Interviewer: A helical tyrosine sits amid this site on a DUF4252 domain-containing protein from Flammeovirga.

The target sequence is: MKSKLFYAIALMCSLLLFNLSAQSQTKKEKKATLKQLKTKAVKDAKKQAKSLSKQGYTEIPGDLPMAMQLENSYYAKLAQDDMGNPKFFVVFQESKGESFAAAKQSAYQLCLNELATQIGSEIIGRIKTNLSNSESLNDSGSVNEVIGSYQNNVSARLGRTTPIMLLKKVDGGMTFISMSVKYPISEAERIVKDDLRKELAKKSDLQQDEIDGLLDIR

The starting binder, a nanobody numbered sequentially along its chain, is: DVQLVESGGGLVQPGGSLRLSCAASGDSFIPVTMGWYRQAPGKQRELVATISLYGITNYADSVKGRFTISRDNAKNTVYLQMNSLRPEDTAVYYCNALIAPILGPTQYYWGQGTLVTVSS

Computed backbone of the complex, before any changes:
């Protein structure tokens, strides 16, 4: 008994040490990848900032230098959770207007429209797939109308979105704006689910568990 | 403008090996997710393997244990090491990448495909 127990303990300790070593190597590889990506982001951002400056773009006075804004936009695009899923929707738009305020508002509205499009395809589209797979649900006609109406209006729900990149160029009496906006995917998911849960409860005959099943997107 | 170019396809006998490569070229971009798909004659294109930015891999069941995906972030290149090849692995293999340019939208790109034939 004592020698068999000793071998069993030694085997378990060896397996534990192997697992800890493998986990440490994975962490080291992720850290090396992050350093490599940061180095590339800095290099690419400096190169792109030179190109934009030659085109006549500048940052807004008091904002971060152009290269740093470009880096931050890149970092937002590359941000991933522990499962490798993107953390943010990141959209990029250009616009022009007769004034800075007009051009900025136009670019911002284009960004919101594109965010709504991405939310429509990446979040609401998965809810529609759940509905299609649940053909036995009562009141599917009302459910389709609620989801469709919400999708047409989701951009109004996004408010308080701040640009992560905002550059301007003035040429020939026109102001040109180059803008990037990021939006947390988890926040967009929360807003969509909360809003649709309320609307489906009010405007359909679905039970709460049916609604929760429909909104369970992986 | 980003382009994906595959290489390494060819004719090989059953039980043999091939290594596919796919290089992304262009200005100021980072490949986020890279992968391989294949399409056999008369069949739909199917996933073979993917690799995330940080090296998280996913494989189709039909290739697990035989194929290994890897990437070289410095070269923007993804590799598929194919071992113990079978006739049913015969297909055109396509590189696919989700690419984040410094400016503009993050979107998927496809390569032209490279033919792998496994035959006696």
């Amino acid at each position: 008994m004592k020698s068999k127990l000793f071998y069993a303990i030694a085997l378990m300790c060896s397996l534990l040490l192997f697992n800890l070593s493998a986990q440490s190597q994975t962490k080291k590889e992720k850290k090396a990848t992050l350093k490599q990506l940061k180095t590339k982001a800095v290099k690419d951002a400096k190169k792109q900032a030179k190109s934009l400056s030659k085109q006549g773009y500048t940052e807004i006075p008091g904002d971060l230098p152009m290269a740093m804004q470009l880096e931050n936009s890149y970092y937002a695009k590359l941000a991933q959770d522990d499962m490798g899923n993107p953390k943010f929707f990141v959209v990029f738009q250009e616009s022009k207007g007769e004034s800075f305020a007009a051009a900025k508002q136009s670019a911002y509205q284009l960004c919101l429209n594109e965010l709504a499009t991405q939310i429509g395809s990446e979040i609401i589209g998965r809810i529609k797939t759940n509905l299609s797979n649940s053909e036995s649900l009562n009141d599917s006609g009302s459910v389709n109308e609620v989801i469709g109406s919400y999708q047409n209006n989701v951009s109004a729900r996004l408010g308080r979105t701040t640009p992560i990149m905002l550059l301007k160029k003035v040429d020939g009496g026109m102001t040109f704006i180059s803008m990037s906006v990021k939006y947390p995917i988890s926040e967009a998911e929360r807003i969509v689910k909360d809003d649709l849960r309320k609307e489906l409860a009010k405007k359909s005959d679905l039970q709460q568990d049916e609604i929760d099943g429909l909104l369970d997107i992986r | 403008d980003v382009q994906l170019v595959e290489s390494g396809g060819g004719l090989v006998q059953p039980g043999g090996s091939l290594r596919l490569s796919c290089a992304a070229s262009g200005d100021s971009f980072i490949p986020v997710t890279m992968g391989w798909y294949r399409q056999a004659p008369g069949k739909q294109r199917e996933l073979v393997a993917t690799i995330s930015l940080y090296g998280i891999t996913n494989y189709a069941d039909s290739v697990k244990g035989r194929f290994t995906i890897s990437r070289d972030n410095a070269k923007n290149t993804v590799y598929l090491q194919m071992n113990s090849l079978r006739p049913e692995d015969t297909a055109v293999y396509y590189c696919n990448a989700l690419i984040a340019p410094i400016l503009g939208p993050t979107q998927y790109y496809w390569g032209q495909g490279t033919l792998v034939t496994v035959s006696s």

How do they meet?

Designer: That tyrosine, target Tyr74, touches both CDR1 and CDR3. CDR2 lies against target Leu37 and Leu78, while the CDR3 backbone hydrogen-bonds to target Lys77. Every structure and binding outcome here is computed, not measured.

Interviewer: What happens with binder substitutions Phe29 to Tyr in CDR1 and Gly104 to Lys in CDR3?

Designer: A predicted loss. The backbone at 29 keeps its hydrogen bond to target Tyr74 but loses the one to Lys40, while position 104 still bonds to target Lys77. Either substitution could be responsible.

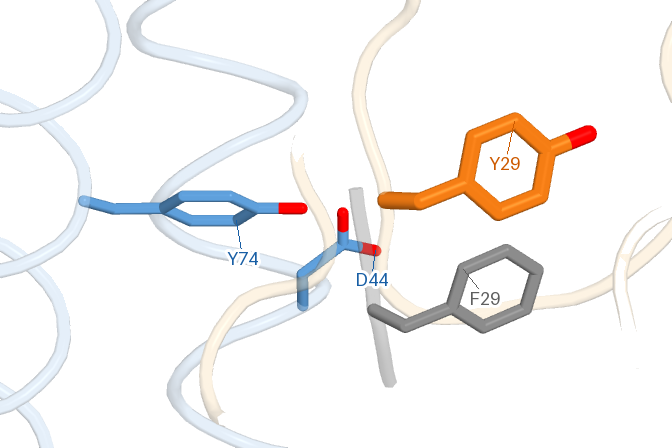
Phe29 to Tyr near target Asp44 and Tyr74, with the old side chain gray, the new orange and target residues blue. Dashes in these pictures mark polar contacts in a single prediction; a bond that most other predictions lack is treated as absent in the text.

Interviewer: And Leu53 to Gly and Tyr54 to Ala in CDR2, with Leu103 to Met in CDR3?

Designer: Also a predicted loss. The shrunken CDR2 residues only graze the target, giving up packing around its Leu34, Leu37 and Leu78. Methionine keeps most of leucine's contacts, so CDR2 seems the likelier cause.

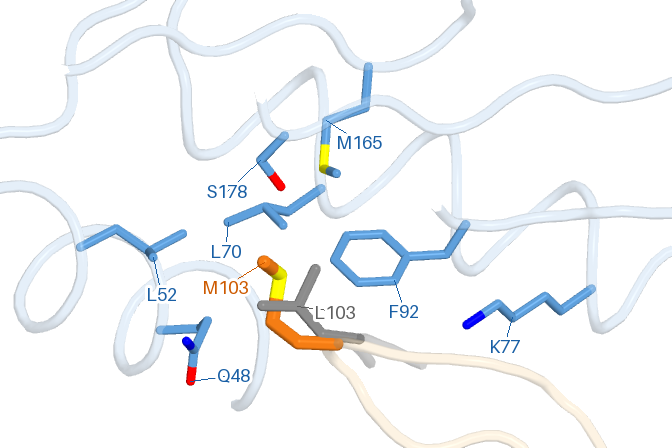
Leu103 to Met among target Gln48, Leu52, Leu70, Phe92 and Met165.

Interviewer: What about Phe29 to Ile, with Ile56 to Thr in CDR2?

Designer: The predicted loss is large. Binder Phe29 has backbone bonds to target Lys40 and Tyr74, whereas binder Ile56 is peripheral. The variant cannot be placed reliably, so its contacts offer no explanation.

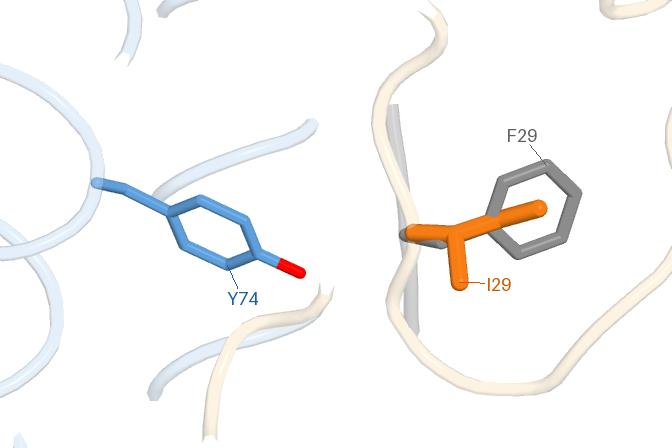
Phe29 to Ile beside target Tyr74.

Interviewer: Thr106 to Val, in CDR3?

Designer: A predicted gain, making this the current lead. Threonine only brushes target Lys77, but valine packs against it. Replacing a hydroxyl with a methyl probably suits the lysine's hydrocarbon stem. Binder Ile56 also settles onto target Met83.

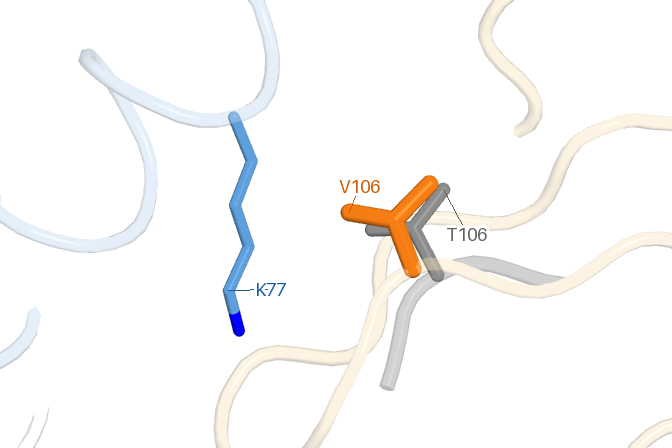
Thr106 to Val beside target Lys77.

Interviewer: From there, Ser28 to Arg and Ile30 to Val in CDR1, plus Leu103 to Arg?

Designer: That step brings a large predicted loss, with no dependable pose. In the current lead, Leu103 nestles among target Leu52, Phe92 and Met165. A charge would plausibly be unwelcome there, though the other substitutions may contribute.

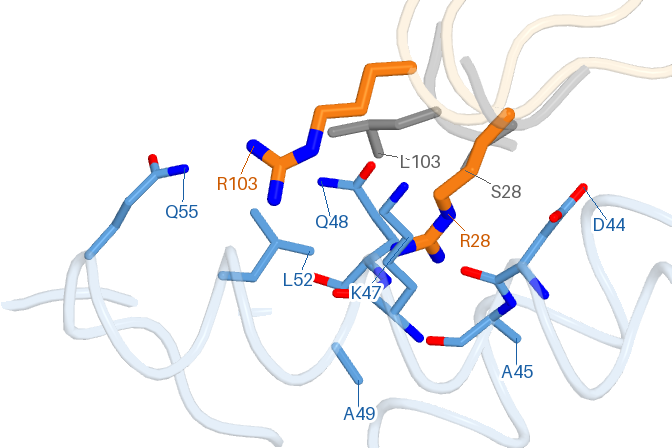
Leu103 to Arg and Ser28 to Arg, overlaid on the earlier pose, near target Asp44, Lys47, Gln48 and Leu52.

Interviewer: How does Val32 to Leu, in CDR1, fare?

Designer: It gives a large predicted loss. Valine lightly touches target Lys77, Leu78 and Gln80; leucine skims only Leu78. Binder Ile30 loses its backbone bond to target Tyr74, which binder Ser28 picks up, and packing on target Met83 disappears. These modest changes hardly explain the size.

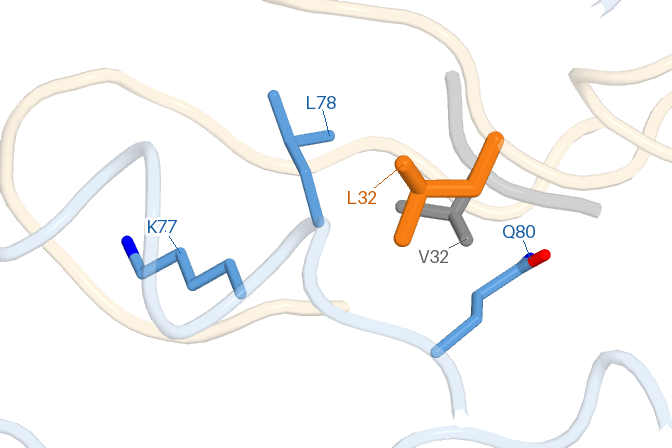
Val32 to Leu near target Lys77, Leu78 and Gln80.

Interviewer: Tyr54 to Ile together with Ile56 to Val?

Designer: The pair yields a predicted loss. Tyrosine spans the target helix at Lys30, Thr33, Leu34 and Leu37, while isoleucine reaches only Lys30. Valine still packs on target Met83, which points to the missing ring as the likelier cost.

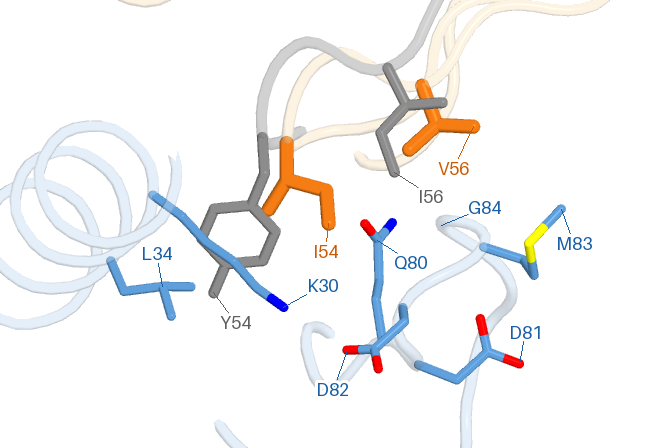
Tyr54 to Ile and Ile56 to Val near target Lys30, Leu34, Met83 and Gly84.

Interviewer: What of Ile30 to His, Ser52 to Val and Gly104 to Asn, one in each CDR?

Designer: A large predicted loss, and the binder's placement becomes uncertain. Polar histidine may suit target Leu37, Tyr74 and Leu78 less well than the isoleucine packed there, but this step cannot isolate that.

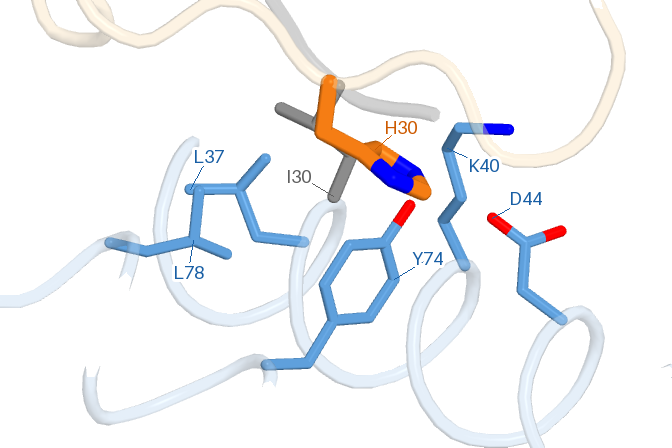
Ile30 to His, overlaid on the earlier pose, among target Leu37, Lys40, Tyr74 and Leu78.

Interviewer: Within CDR1, Ser28 to Phe, Val32 to Leu and Thr33 to Asn?

Designer: Together they make a predicted gain, and all enter the current lead. Phenylalanine extends serine's packing on target Asp44 to Lys47, although binder Asp27 loses its salt bridge to that lysine. Where threonine scarcely reaches target Gln80, asparagine's amide can hydrogen-bond to it and to the Gly84 backbone. Binder Leu32 remains marginal and is unfavorable alone, so its companions probably supply the benefit.

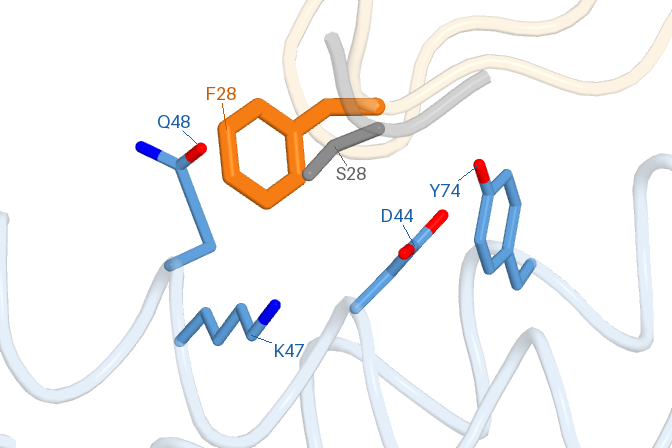
Ser28 to Phe near target Asp44, Lys47, Gln48 and Tyr74.

Interviewer: Then Asn33 to Phe with Ile56 to Val?

Designer: A large predicted loss follows. Phenylalanine cannot make asparagine's hydrogen bonds and finds no stable partner. The binder shifts, taking position 56 from target Met83 to Ser21 and Gln25.

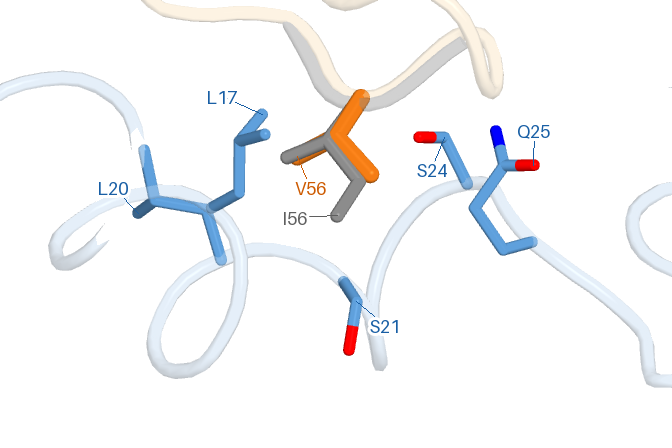
Ile56 to Val near target Ser21 and Gln25, with the old binder overlaid on the new pose.

Interviewer: Phe29 to Val, Ile56 to Gln and, in CDR3, Pro105 to Ala?

Designer: Another large predicted loss. Position 29 loses its backbone bond to target Tyr74, and polar glutamine gives up isoleucine's packing on target Met83. Alanine, like proline, makes little contact, so the first two look more suspect.

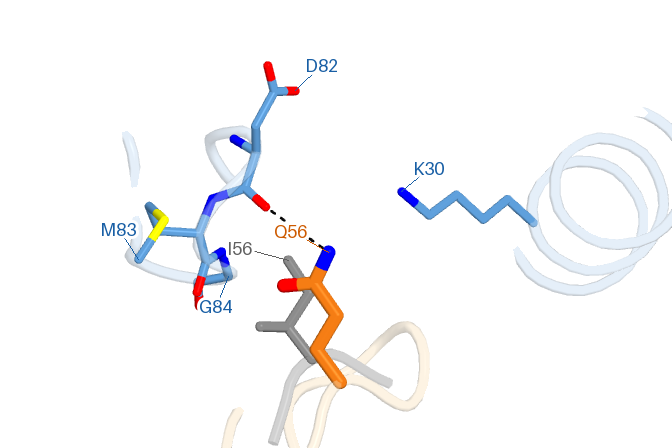
Ile56 to Gln near target Lys30, Asp82, Met83 and Gly84.

Interviewer: How about Ile30 to Tyr, Tyr54 to Arg and Val106 to Phe?

Designer: The result is a large predicted loss, with a shifted pose. Binder Tyr30 gains hydrogen bonds to target Ala41 and Asp44 but leaves Leu37, and binder Phe106 still packs on target Lys77. Arginine forfeits the helix packing and sits near target Lys30, where like charges probably repel.

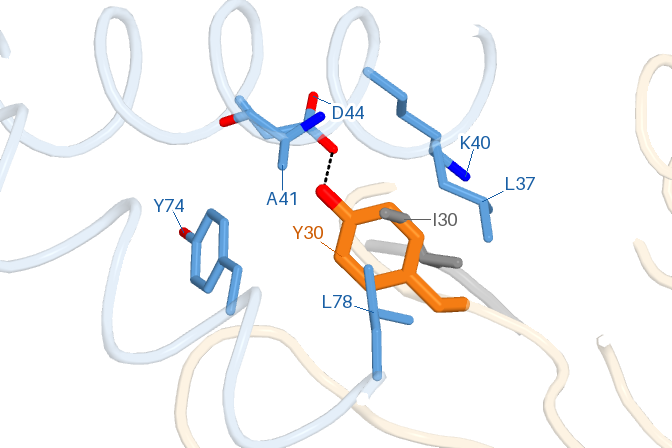
Ile30 to Tyr among target Leu37, Ala41, Asp44, Tyr74 and Leu78.

Interviewer: Ile56 to Val with Pro105 to Asn?

Designer: This is a predicted gain, and both join the current lead. Valine preserves packing on target Met83. Proline hardly meets target Phe92, whereas asparagine packs against that strand residue and hydrogen-bonds to its backbone. That new contact is the likely benefit, though it is not isolated.

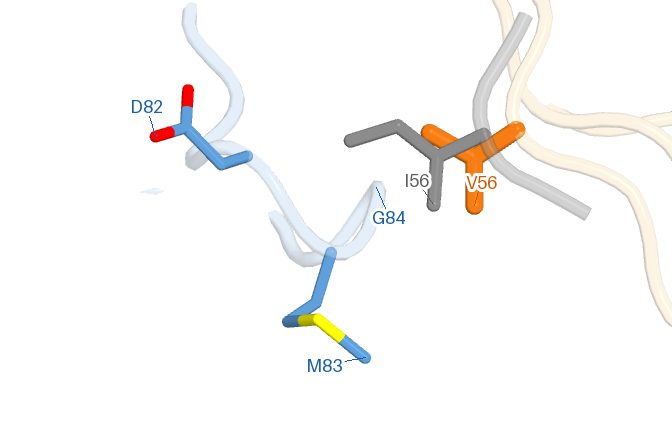
Ile56 to Val beside target Asp82, Met83 and Gly84.

Interviewer: Leu53 to Gly and Gly104 to Asp?

Designer: They produce a large predicted loss, leaving no trustworthy pose. Glycine removes the side chain covering target Leu37 and Leu78, and aspartate may constrain the backbone that bonds to target Lys77.

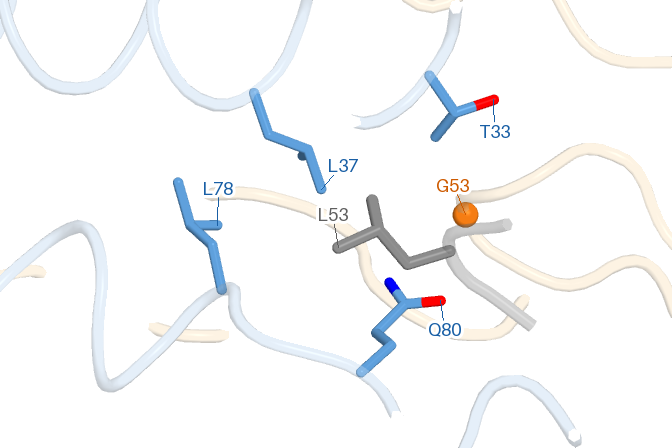
Leu53 to Gly near target Thr33, Leu37, Leu78 and Gln80.

Interviewer: And Ser52 to Thr with Leu103 to Asn?

Designer: Here too the predicted loss is large. Position 52 stays peripheral, but asparagine loses target Leu52 and Met165, retaining Gln48 and Phe92. A polar amide probably fills this greasy pocket poorly. Binder Val56 also comes off target Met83.

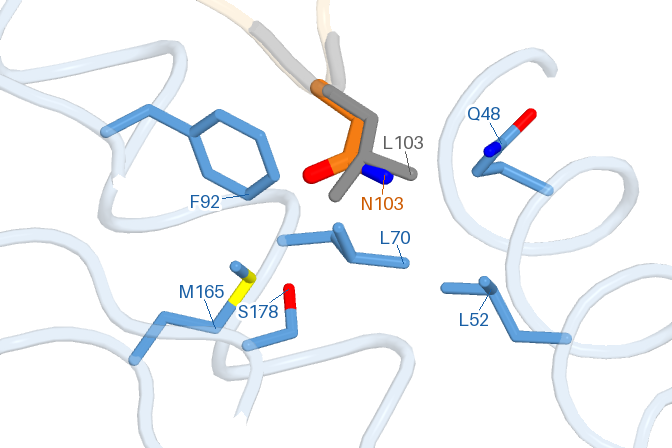
Leu103 to Asn among target Gln48, Leu52, Phe92 and Met165.

Interviewer: Leu53 to Phe with Gly104 to Arg?

Designer: A large predicted loss. Phenylalanine keeps leucine's contacts and adds target Gln80, but binder Asn33 loses its hydrogen bonds, perhaps through crowding. With arginine, the backbone bond from 104 to target Lys77 also goes.

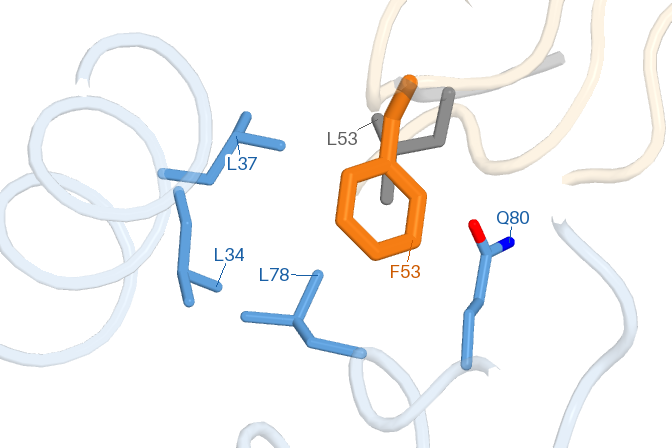
Leu53 to Phe near target Leu34, Leu37, Leu78 and Gln80.

Interviewer: What about Leu32 to Tyr with Gly104 to Asp?

Designer: That comes out as a predicted loss. Tyrosine turns a glancing touch on target Lys77 into packing and a hydrogen bond to its backbone, but position 104 loses its own bond there. The pose moves, and binder Phe29 loses its bonds to target Lys40 and Tyr74, which may outweigh the additions.

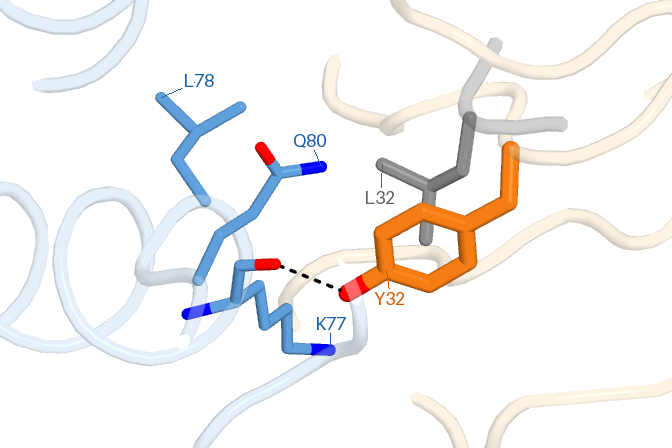
Leu32 to Tyr near target Lys77, Leu78 and Gln80.

Interviewer: Which design is best overall?

Designer: The one carrying Phe28, Leu32, Asn33, Val56, Asn105 and Val106, a large predicted gain over the start, with a confidently modelled interface.

Its sequence is: DVQLVESGGGLVQPGGSLRLSCAASGDFFIPLNMGWYRQAPGKQRELVATISLYGVTNYADSVKGRFTISRDNAKNTVYLQMNSLRPEDTAVYYCNALIAPILGNVQYYWGQGTLVTVSS

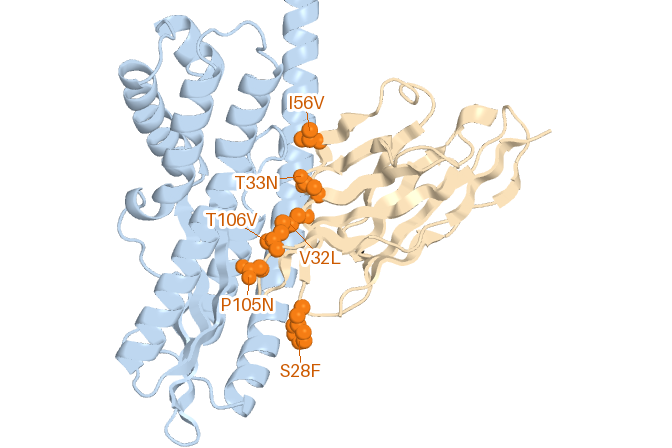
The final complex, with the target pale blue, the binder pale orange and side chains differing from the start as orange spheres.

Interviewer: So what does this target want from a binder?

Designer: The predictions favor aliphatic side chains at binder positions 30 and 53 over target Leu37 and Leu78, tyrosine at 54 along the helix, and leucine at 103 in the pocket by target Met165. They also favor keeping binder Phe29 and Gly104, whose backbones bond to target Tyr74 and Lys77 respectively.

Around that core, they favor an aromatic at 28, small hydrophobic residues at 56 and 106, and hydrogen-bonding asparagines at 33 and 105. Of these, only valine at 106 shows a predicted gain on its own.

They disfavor shrinking 53 or 54, placing polar or charged groups at 30 or 103, and bringing positive charge near target Lys30, though each warning is inferred from combined substitutions.